Substitutions in a nanobody against 6-carboxy-5,6,7,8-tetrahydropterin synthase

The target, 6-carboxy-5,6,7,8-tetrahydropterin synthase, has the sequence MYTVRKRLEISASHRLSLSYASKCENLHGHNWIVIVWCRSKQLNPDGMVVDFAHVKRMIQEKLDHKNLNEVLSFNPTAENIAKWICDQIPQCFKVMVQESENNIAWYEEDK

The starting nanobody has the sequence DVQLVESGGGLVQPGGSLRLSCAASESISGIIGMAWYRQGPGEQRELVAVIYGEELASYADSVKGRFTISRDNAKNMVYLLMSNLRPEDTAVYYCNRKINGPWGQGTQVTVSS

Computed backbone of the complex, before any changes:
């Protein structure tokens, strides 16, 4: 089983829908750090688990320099974004999303 | 969850071709990566091909140059064109976003020697 990790950065704004009043309900921006973990028993013809140039391009084209509420169909919490990113990459099993140095979320598929 | 239904499998001779289809119950235009998997007799399910968007395809080494993945977001369809089929390509083929499921019935491809 091969495992690889890739880091990418997203500059994006979002606001959250909460059951209580919060400053997070106002549009605000972050420089997001995203780490993805992918695994496969087999490598592609180029000797890779996944072509990260393809993955990075597609994720950044969707999210980078965007208002996440306009491009995603769900409440864009760090947790929901982590799961969404994981769901976009067939070989991915774990995602970390950091919206700020003190706000980090993880999503990991069950084994 | 998007429901995915595979079709187009069958019995073919070695060297033959088949086109597999995957119909989605909902729009797939917002889904970045779509994939085909296969499971041969007594084997674990393996990734065969992946497509990101409509243009960026990657393949398992075992099918390189023989299989082509494509998708038509307007029709909510994913395809696998299989050419120059070999007996070792005999498997149930599945369309999915993720290896962990949920899995449909798949479509059986049998390459008779």
């Amino acid at each position: 089983m091969y495992t690889v990790r890739k880091r990418l950065e997203i500059s994006a704004s979002h606001r959250l829908s909460l059951s209580y009043a919060s400053k997070c309900e106002n549009l605000h921006g972050h420089n997001w750090i995203v780490i993805v973990w992918c695994r496969s028993k087999q490598l592609n013809p180029d000797g890779m688990v996944v072509d990260f140039a393809h993955v990075k391009r597609m994720i950044q084209e969707k999210l980078d320099h965007k208002n996440l509420n306009e491009v995603l169909s769900f409440n864009p919490t760090a947790e929901n974004i982590a799961k969404w990113i994981c769901d976009q990459i067939p070989q991915c099993f774990k995602v970390m999303v950091q919206e700020s140095e003190n706000n980090i979320a993880w999503y990991e598929e069950d084994k | 969850d998007v429901q995915l239904v595979e079709s187009g499998g069958g019995l073919v001779q070695p060297g033959g071709s088949l086109r597999l289809s995957c119909a989605a119950s909902e729009s797939i235009s917002g889904i970045i990566g779509m994939a085909w998997y296969r499971q041969g007799p007594g084997e674990q399910r393996e990734l065969v091909a992946v497509i990101y968007g409509e243009e960026l395809a990657s393949y398992a080494d075992s099918v390189k140059g023989r299989f082509t993945i494509s998708r038509d977001n307007a029709k909510n369809m994913v395809y696998l064109l299989m050419s120059n089929l070999r007996p070792e390509d005999t498997a149930v083929y599945y369309c999915n976003r993720k290896i962990n499921g949920p899995w449909g019935q798949g479509t059986q491809v049998t390459v008779s020697s």

Residues are numbered sequentially along each chain, not by an antibody scheme. All structures and binding effects here are computed, not measured.

The site spans target helices around His54 to Met58 and Trp84 to Gln88, together with nearby loops. The nanobody's CDR1 lies against target Met58 and Gln88, its CDR2 against His54, Val55 and Pro90, and its CDR3 against Asp87 and Glu109. Framework residues reach target Lys41, Gln42, Pro45 and Gln91. Every substitution is made in the nanobody, on the running best, which at first is the starting design.

Leu56 to Ile, Arg97 to His and Asn100 to Asp together are a probable impairment. Ile56 keeps target His54 but loses Met58, and His97 keeps a hydrogen bond to the target Asp87 backbone but no longer packs there. Asp100 gains a salt bridge to target Arg39 while placing its negative charge beside target Glu109. Lost packing and repulsion may both contribute.

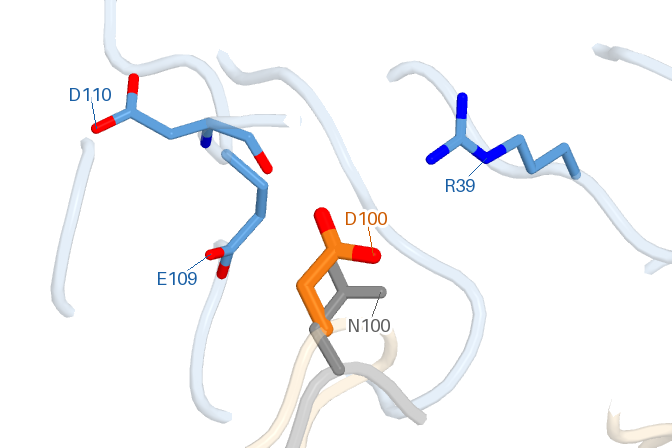
Asn100 to Asp near target Arg39, Glu109 and Asp110, with the old side chain gray, the new one orange and target residues blue. Throughout, dashed lines are the polar contacts of just the one model drawn; the text follows the consensus of the predictions, so the two can differ.

As a result of Ile32 to Asn, much affinity is predicted to be lost. Ile32 packs against target Met58, Trp84 and Gln88, and its backbone hydrogen-bonds to Gln88. The mutant has no reliable placement on the target, plausibly because a polar amide is a poor partner for this largely nonpolar patch.

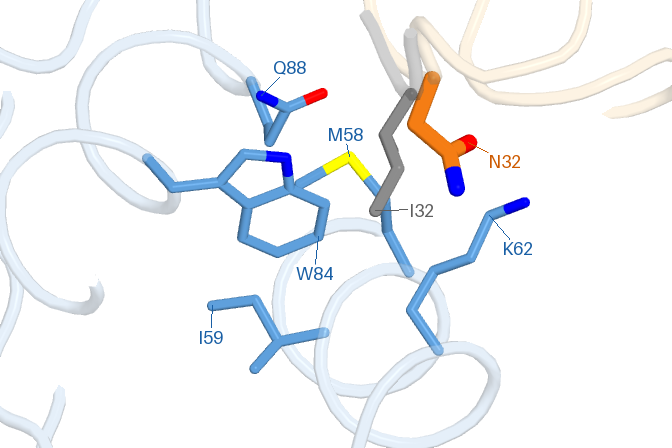
Ile32 to Asn near target Met58, Ile59, Trp84 and Gln88.

The mutant combining Tyr52 to Ser, Arg97 to Leu and Lys98 to Tyr is modelled as much the weaker binder. Tyr52 touches target His54, Val55, Pro90 and Gln91, Arg97 binds target Asp87, and Lys98 forms a salt bridge with target Glu109. The mutant finds no dependable binding mode, and with all three sites altered, no one substitution can be blamed.

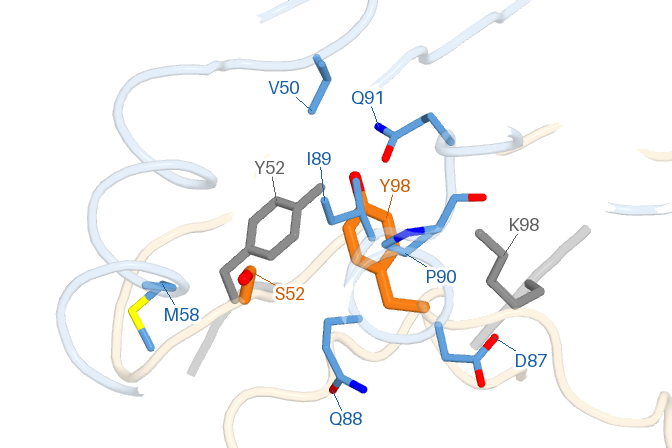
Lys98 to Tyr and Tyr52 to Ser, laid onto the earlier design's pose, near target Met58, Asp87, Pro90 and Gln91.

Gly33 to Gln is predicted to be a strongly affinity-reducing change. Gly33 makes a backbone-to-backbone hydrogen bond with target Gln88, which brings the two chains close. The mutant cannot be placed with confidence, suggesting that there is little room for a side chain.

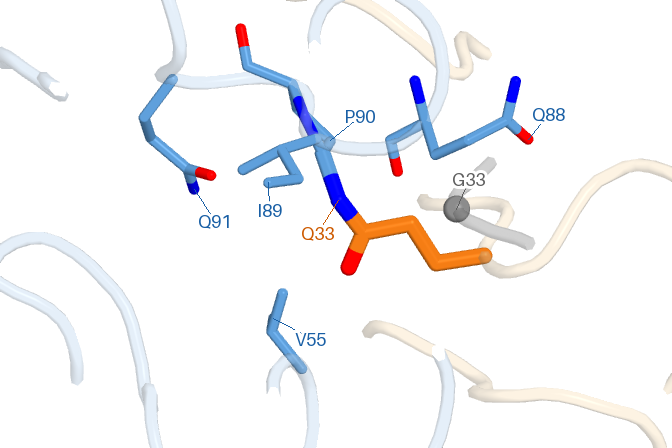
Gly33 to Gln near target Val55, Gln88, Ile89 and Pro90.

Gly33 to Ile seems to diminish predicted affinity. The setback is smaller than with glutamine, but the complex is again uncertain. A nonpolar side chain also fares poorly beside target Gln88, so polarity alone is unlikely to be the problem.

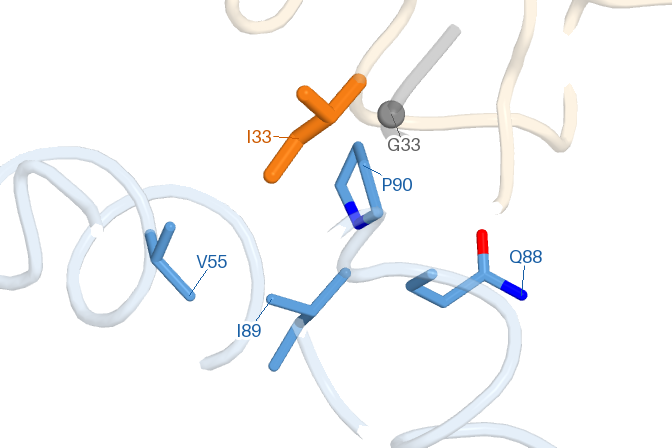
Gly33 to Ile near target Val55, Gln88, Ile89 and Pro90.

For Arg97 to Tyr, the computed verdict is very unfavorable. Arginine packs on target Asp87 and hydrogen-bonds to its backbone, whereas the mutant has no convincing docked position. A stiff, uncharged ring may be unable to reproduce that fit beside an acidic residue.

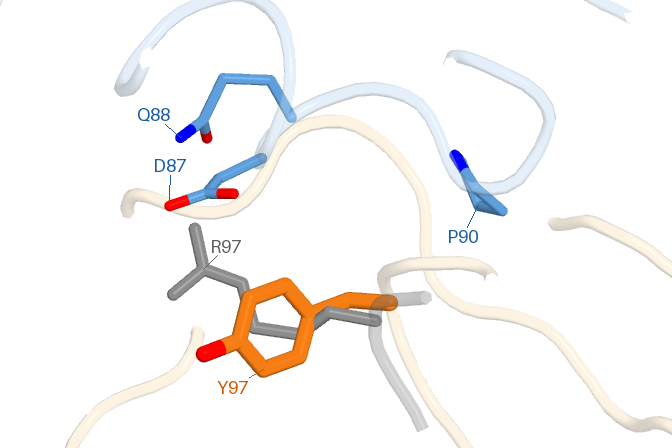
Arg97 to Tyr near target Asp87, Gln88 and Pro90.

Leu56 to Phe is a probable improvement. Leucine packs on target His54 and Met58, and phenylalanine keeps both while adding Arg57. The broad ring likely covers more of this helix face. Elsewhere, nanobody Asn100 gains a hydrogen bond to the target Asp110 backbone, while Ile32 loses target Trp84 and Glu46 loses its hydrogen bond to target Gln42. This mutant becomes the running best.

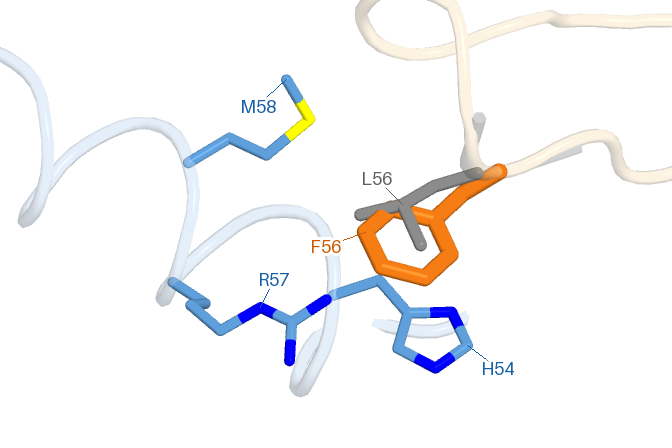
Leu56 to Phe near target His54, Arg57 and Met58.

With Gly33 to Val, Ala35 to Met and Ile99 to Met, predicted affinity falls sharply. Ala35 rests on target Pro90, which Ile99 only grazes. No trustworthy complex emerges. Replacing Gly33 could account for this, although a long methionine at 35 might also crowd the proline.

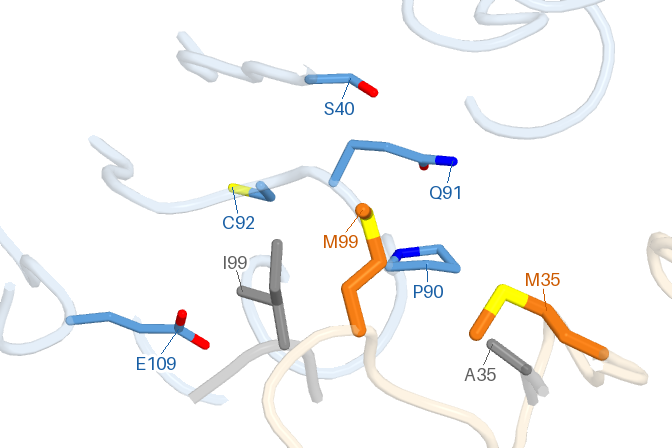
Ile99 to Met and Ala35 to Met near target Pro90, Gln91, Cys92 and Glu109.

The Gly33 to Tyr mutant is expected to bind far more weakly than the running best. Its position on the target is unresolved, as might follow from forcing a large ring into the close backbone contact with target Gln88.

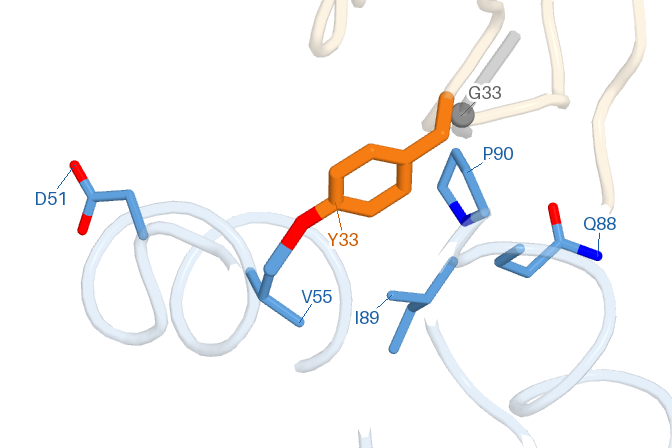
Gly33 to Tyr near target Asp51, Val55, Gln88 and Pro90.

Gly33 to Asn is computed to reduce affinity greatly, and it too leaves the binding mode undefined. Asparagine is fairly small and can adopt some backbone angles typical of glycine, so the result suggests that space beside target Gln88 is the limitation.

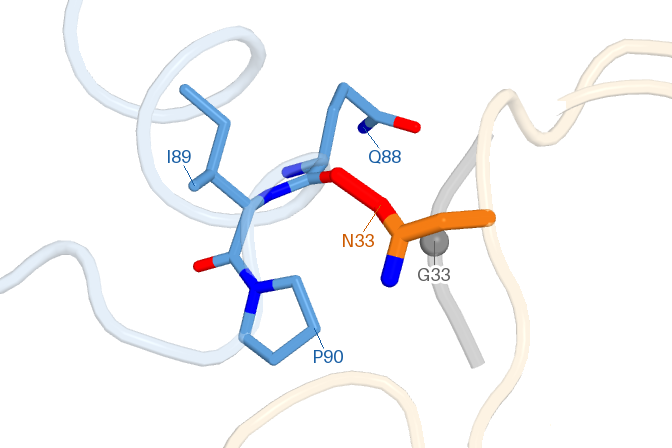
Gly33 to Asn near target Gln88, Ile89 and Pro90.

Gly33 to Ala, Tyr52 to Ile and Phe56 to Leu together seem to weaken modelled binding severely. They add a methyl group beside target Gln88, remove the hydroxyl that can bond to target Gln91, and give up the ring that reaches target Arg57. The mutant has no secure placement, and the three effects cannot be separated.

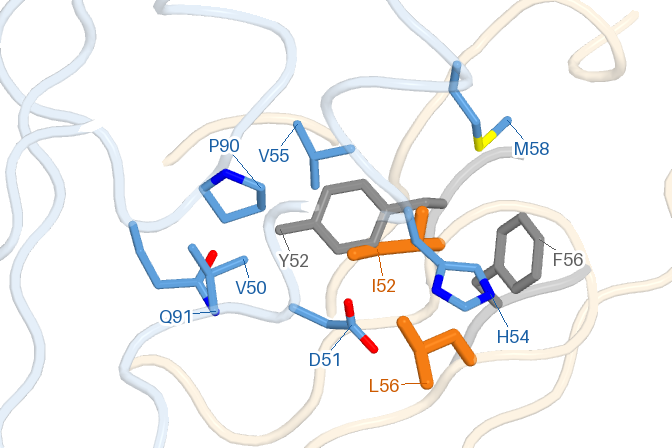
Tyr52 to Ile and Phe56 to Leu near target His54, Val55, Met58 and Pro90.

For Tyr52 to Leu, the predicted verdict is highly favorable. Tyrosine packs on target Val55 and Pro90 and hydrogen-bonds to Gln91. Leucine instead packs on target His54, Val55 and Met58, the helix that nanobody Phe56 also contacts. A closer nonpolar fit there apparently outweighs the lost hydrogen bond. Leu52 joins Phe56 in the running best.

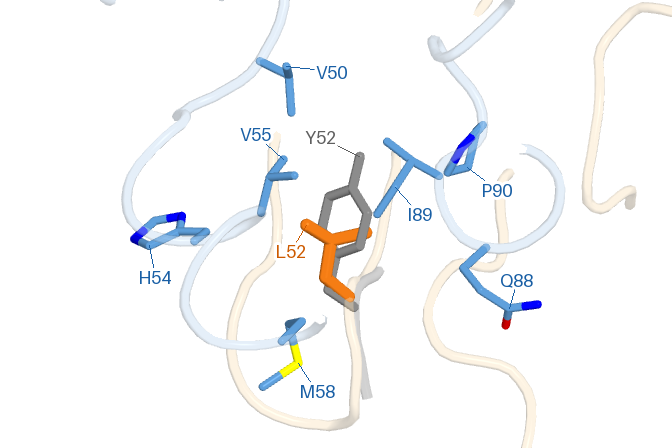
Tyr52 to Leu near target His54, Val55, Met58 and Pro90.

Lys98 to Glu is a probable impairment, and a large one. Lysine hydrogen-bonds to the backbone of target Cys86, Ile89 and Cys92, packs on Asp87 and pairs with Glu109. The mutant cannot be reliably docked. Glutamate has no side-chain donor for backbone carbonyls and would be expected to repel the target's acidic groups.

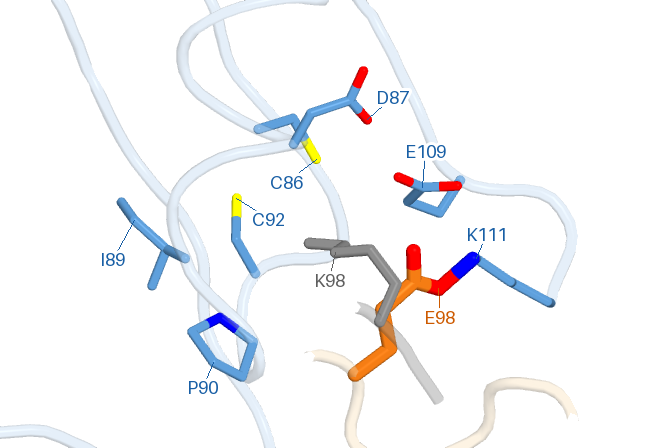
Lys98 to Glu near target Cys86, Asp87, Ile89, Cys92 and Glu109.

As a result of Leu52 to His, Arg97 to Glu and Asn100 to His, predicted affinity drops steeply, and the complex becomes uncertain. The mutant loses the leucine against target Val55, brings an acid to target Asp87, and replaces the amide that bonds to target Glu109. Any of these could contribute.

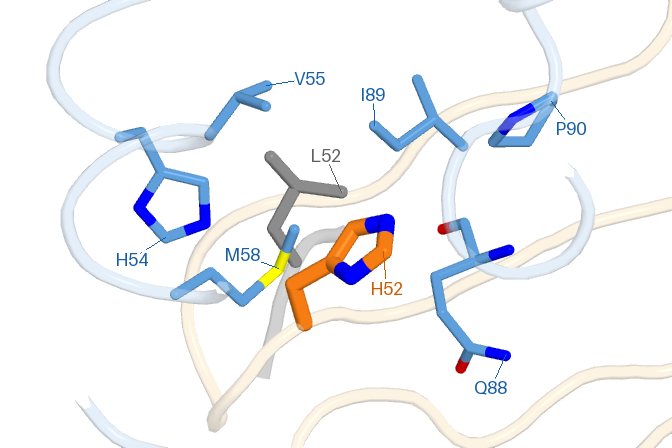
Leu52 to His near target His54, Val55, Met58 and Pro90.

The mutant combining Glu55 to Lys, Ala57 to Pro and Tyr59 to His is modelled as the stronger binder. Position 55 trades a salt bridge with target Arg57 for one with target Glu61. Position 57 makes no lasting contact before or after, though proline may stiffen the loop. His59 brushes target Asn44 and Pro45, as tyrosine does, and also Leu43. Nanobody Asp61 gains a backbone hydrogen bond with target Leu43 and packs on Pro45, while Leu52 loses target Met58. The gain belongs to the set, and all three enter the running best.

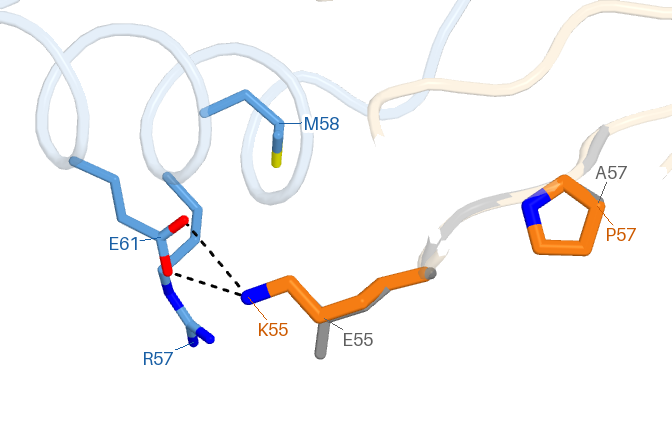
Glu55 to Lys and Ala57 to Pro near target Arg57, Met58 and Glu61.

Leu52 to Val is predicted to be a strongly affinity-reducing change. Valine keeps target His54 and Val55 and even adds Met58, so its own contacts do not explain the result. However, nanobody Phe56 loses target Arg57 and Met58, and nanobody Asp61 no longer packs on target Pro45. The shorter, beta-branched side chain may shift how the loop sits.

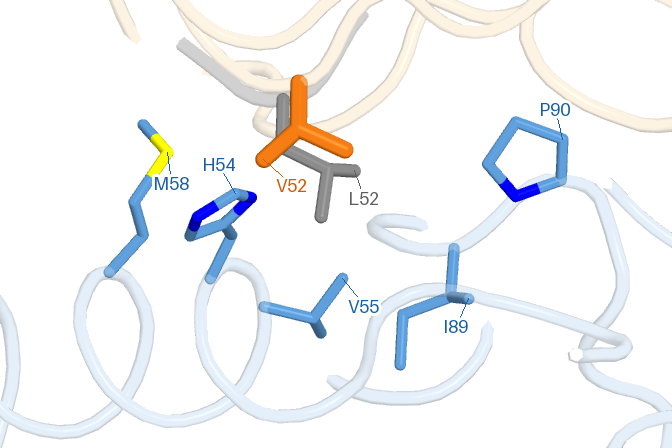
Leu52 to Val near target His54, Val55, Met58 and Pro90.

The best design overall carries Tyr52 to Leu, Glu55 to Lys, Leu56 to Phe, Ala57 to Pro and Tyr59 to His, all in CDR2. It is predicted to bind far better than the start, with a confidently modelled interface.

Its sequence is DVQLVESGGGLVQPGGSLRLSCAASESISGIIGMAWYRQGPGEQRELVAVILGEKFPSHADSVKGRFTISRDNAKNMVYLLMSNLRPEDTAVYYCNRKINGPWGQGTQVTVSS

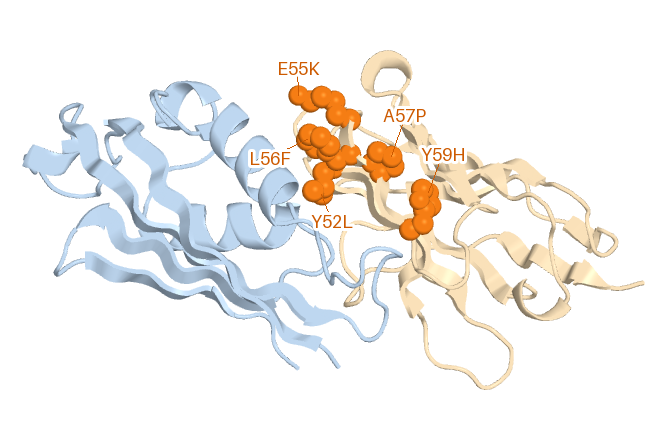
The final complex, with the target pale blue, the nanobody pale orange and the side chains that differ from the start as orange spheres.

Against the target helix bearing His54, Val55, Arg57 and Met58, the predictions favor nonpolar side chains of particular shapes: leucine at nanobody position 52, in preference to tyrosine or valine, and phenylalanine at 56. They favor hydrophobic Ile32 against target Met58, and glycine at 33, where the backbone meets target Gln88.

Around target Asp87 and Glu109, they favor Arg97 and Lys98, both positively charged hydrogen-bond donors, and the best design retains neutral Asn100. Lys55, Pro57 and His59 are supported only as a group. The predictions argue against adding a side chain at 33, placing a polar amide at 32 or tyrosine at 97, and reversing the charge at 98.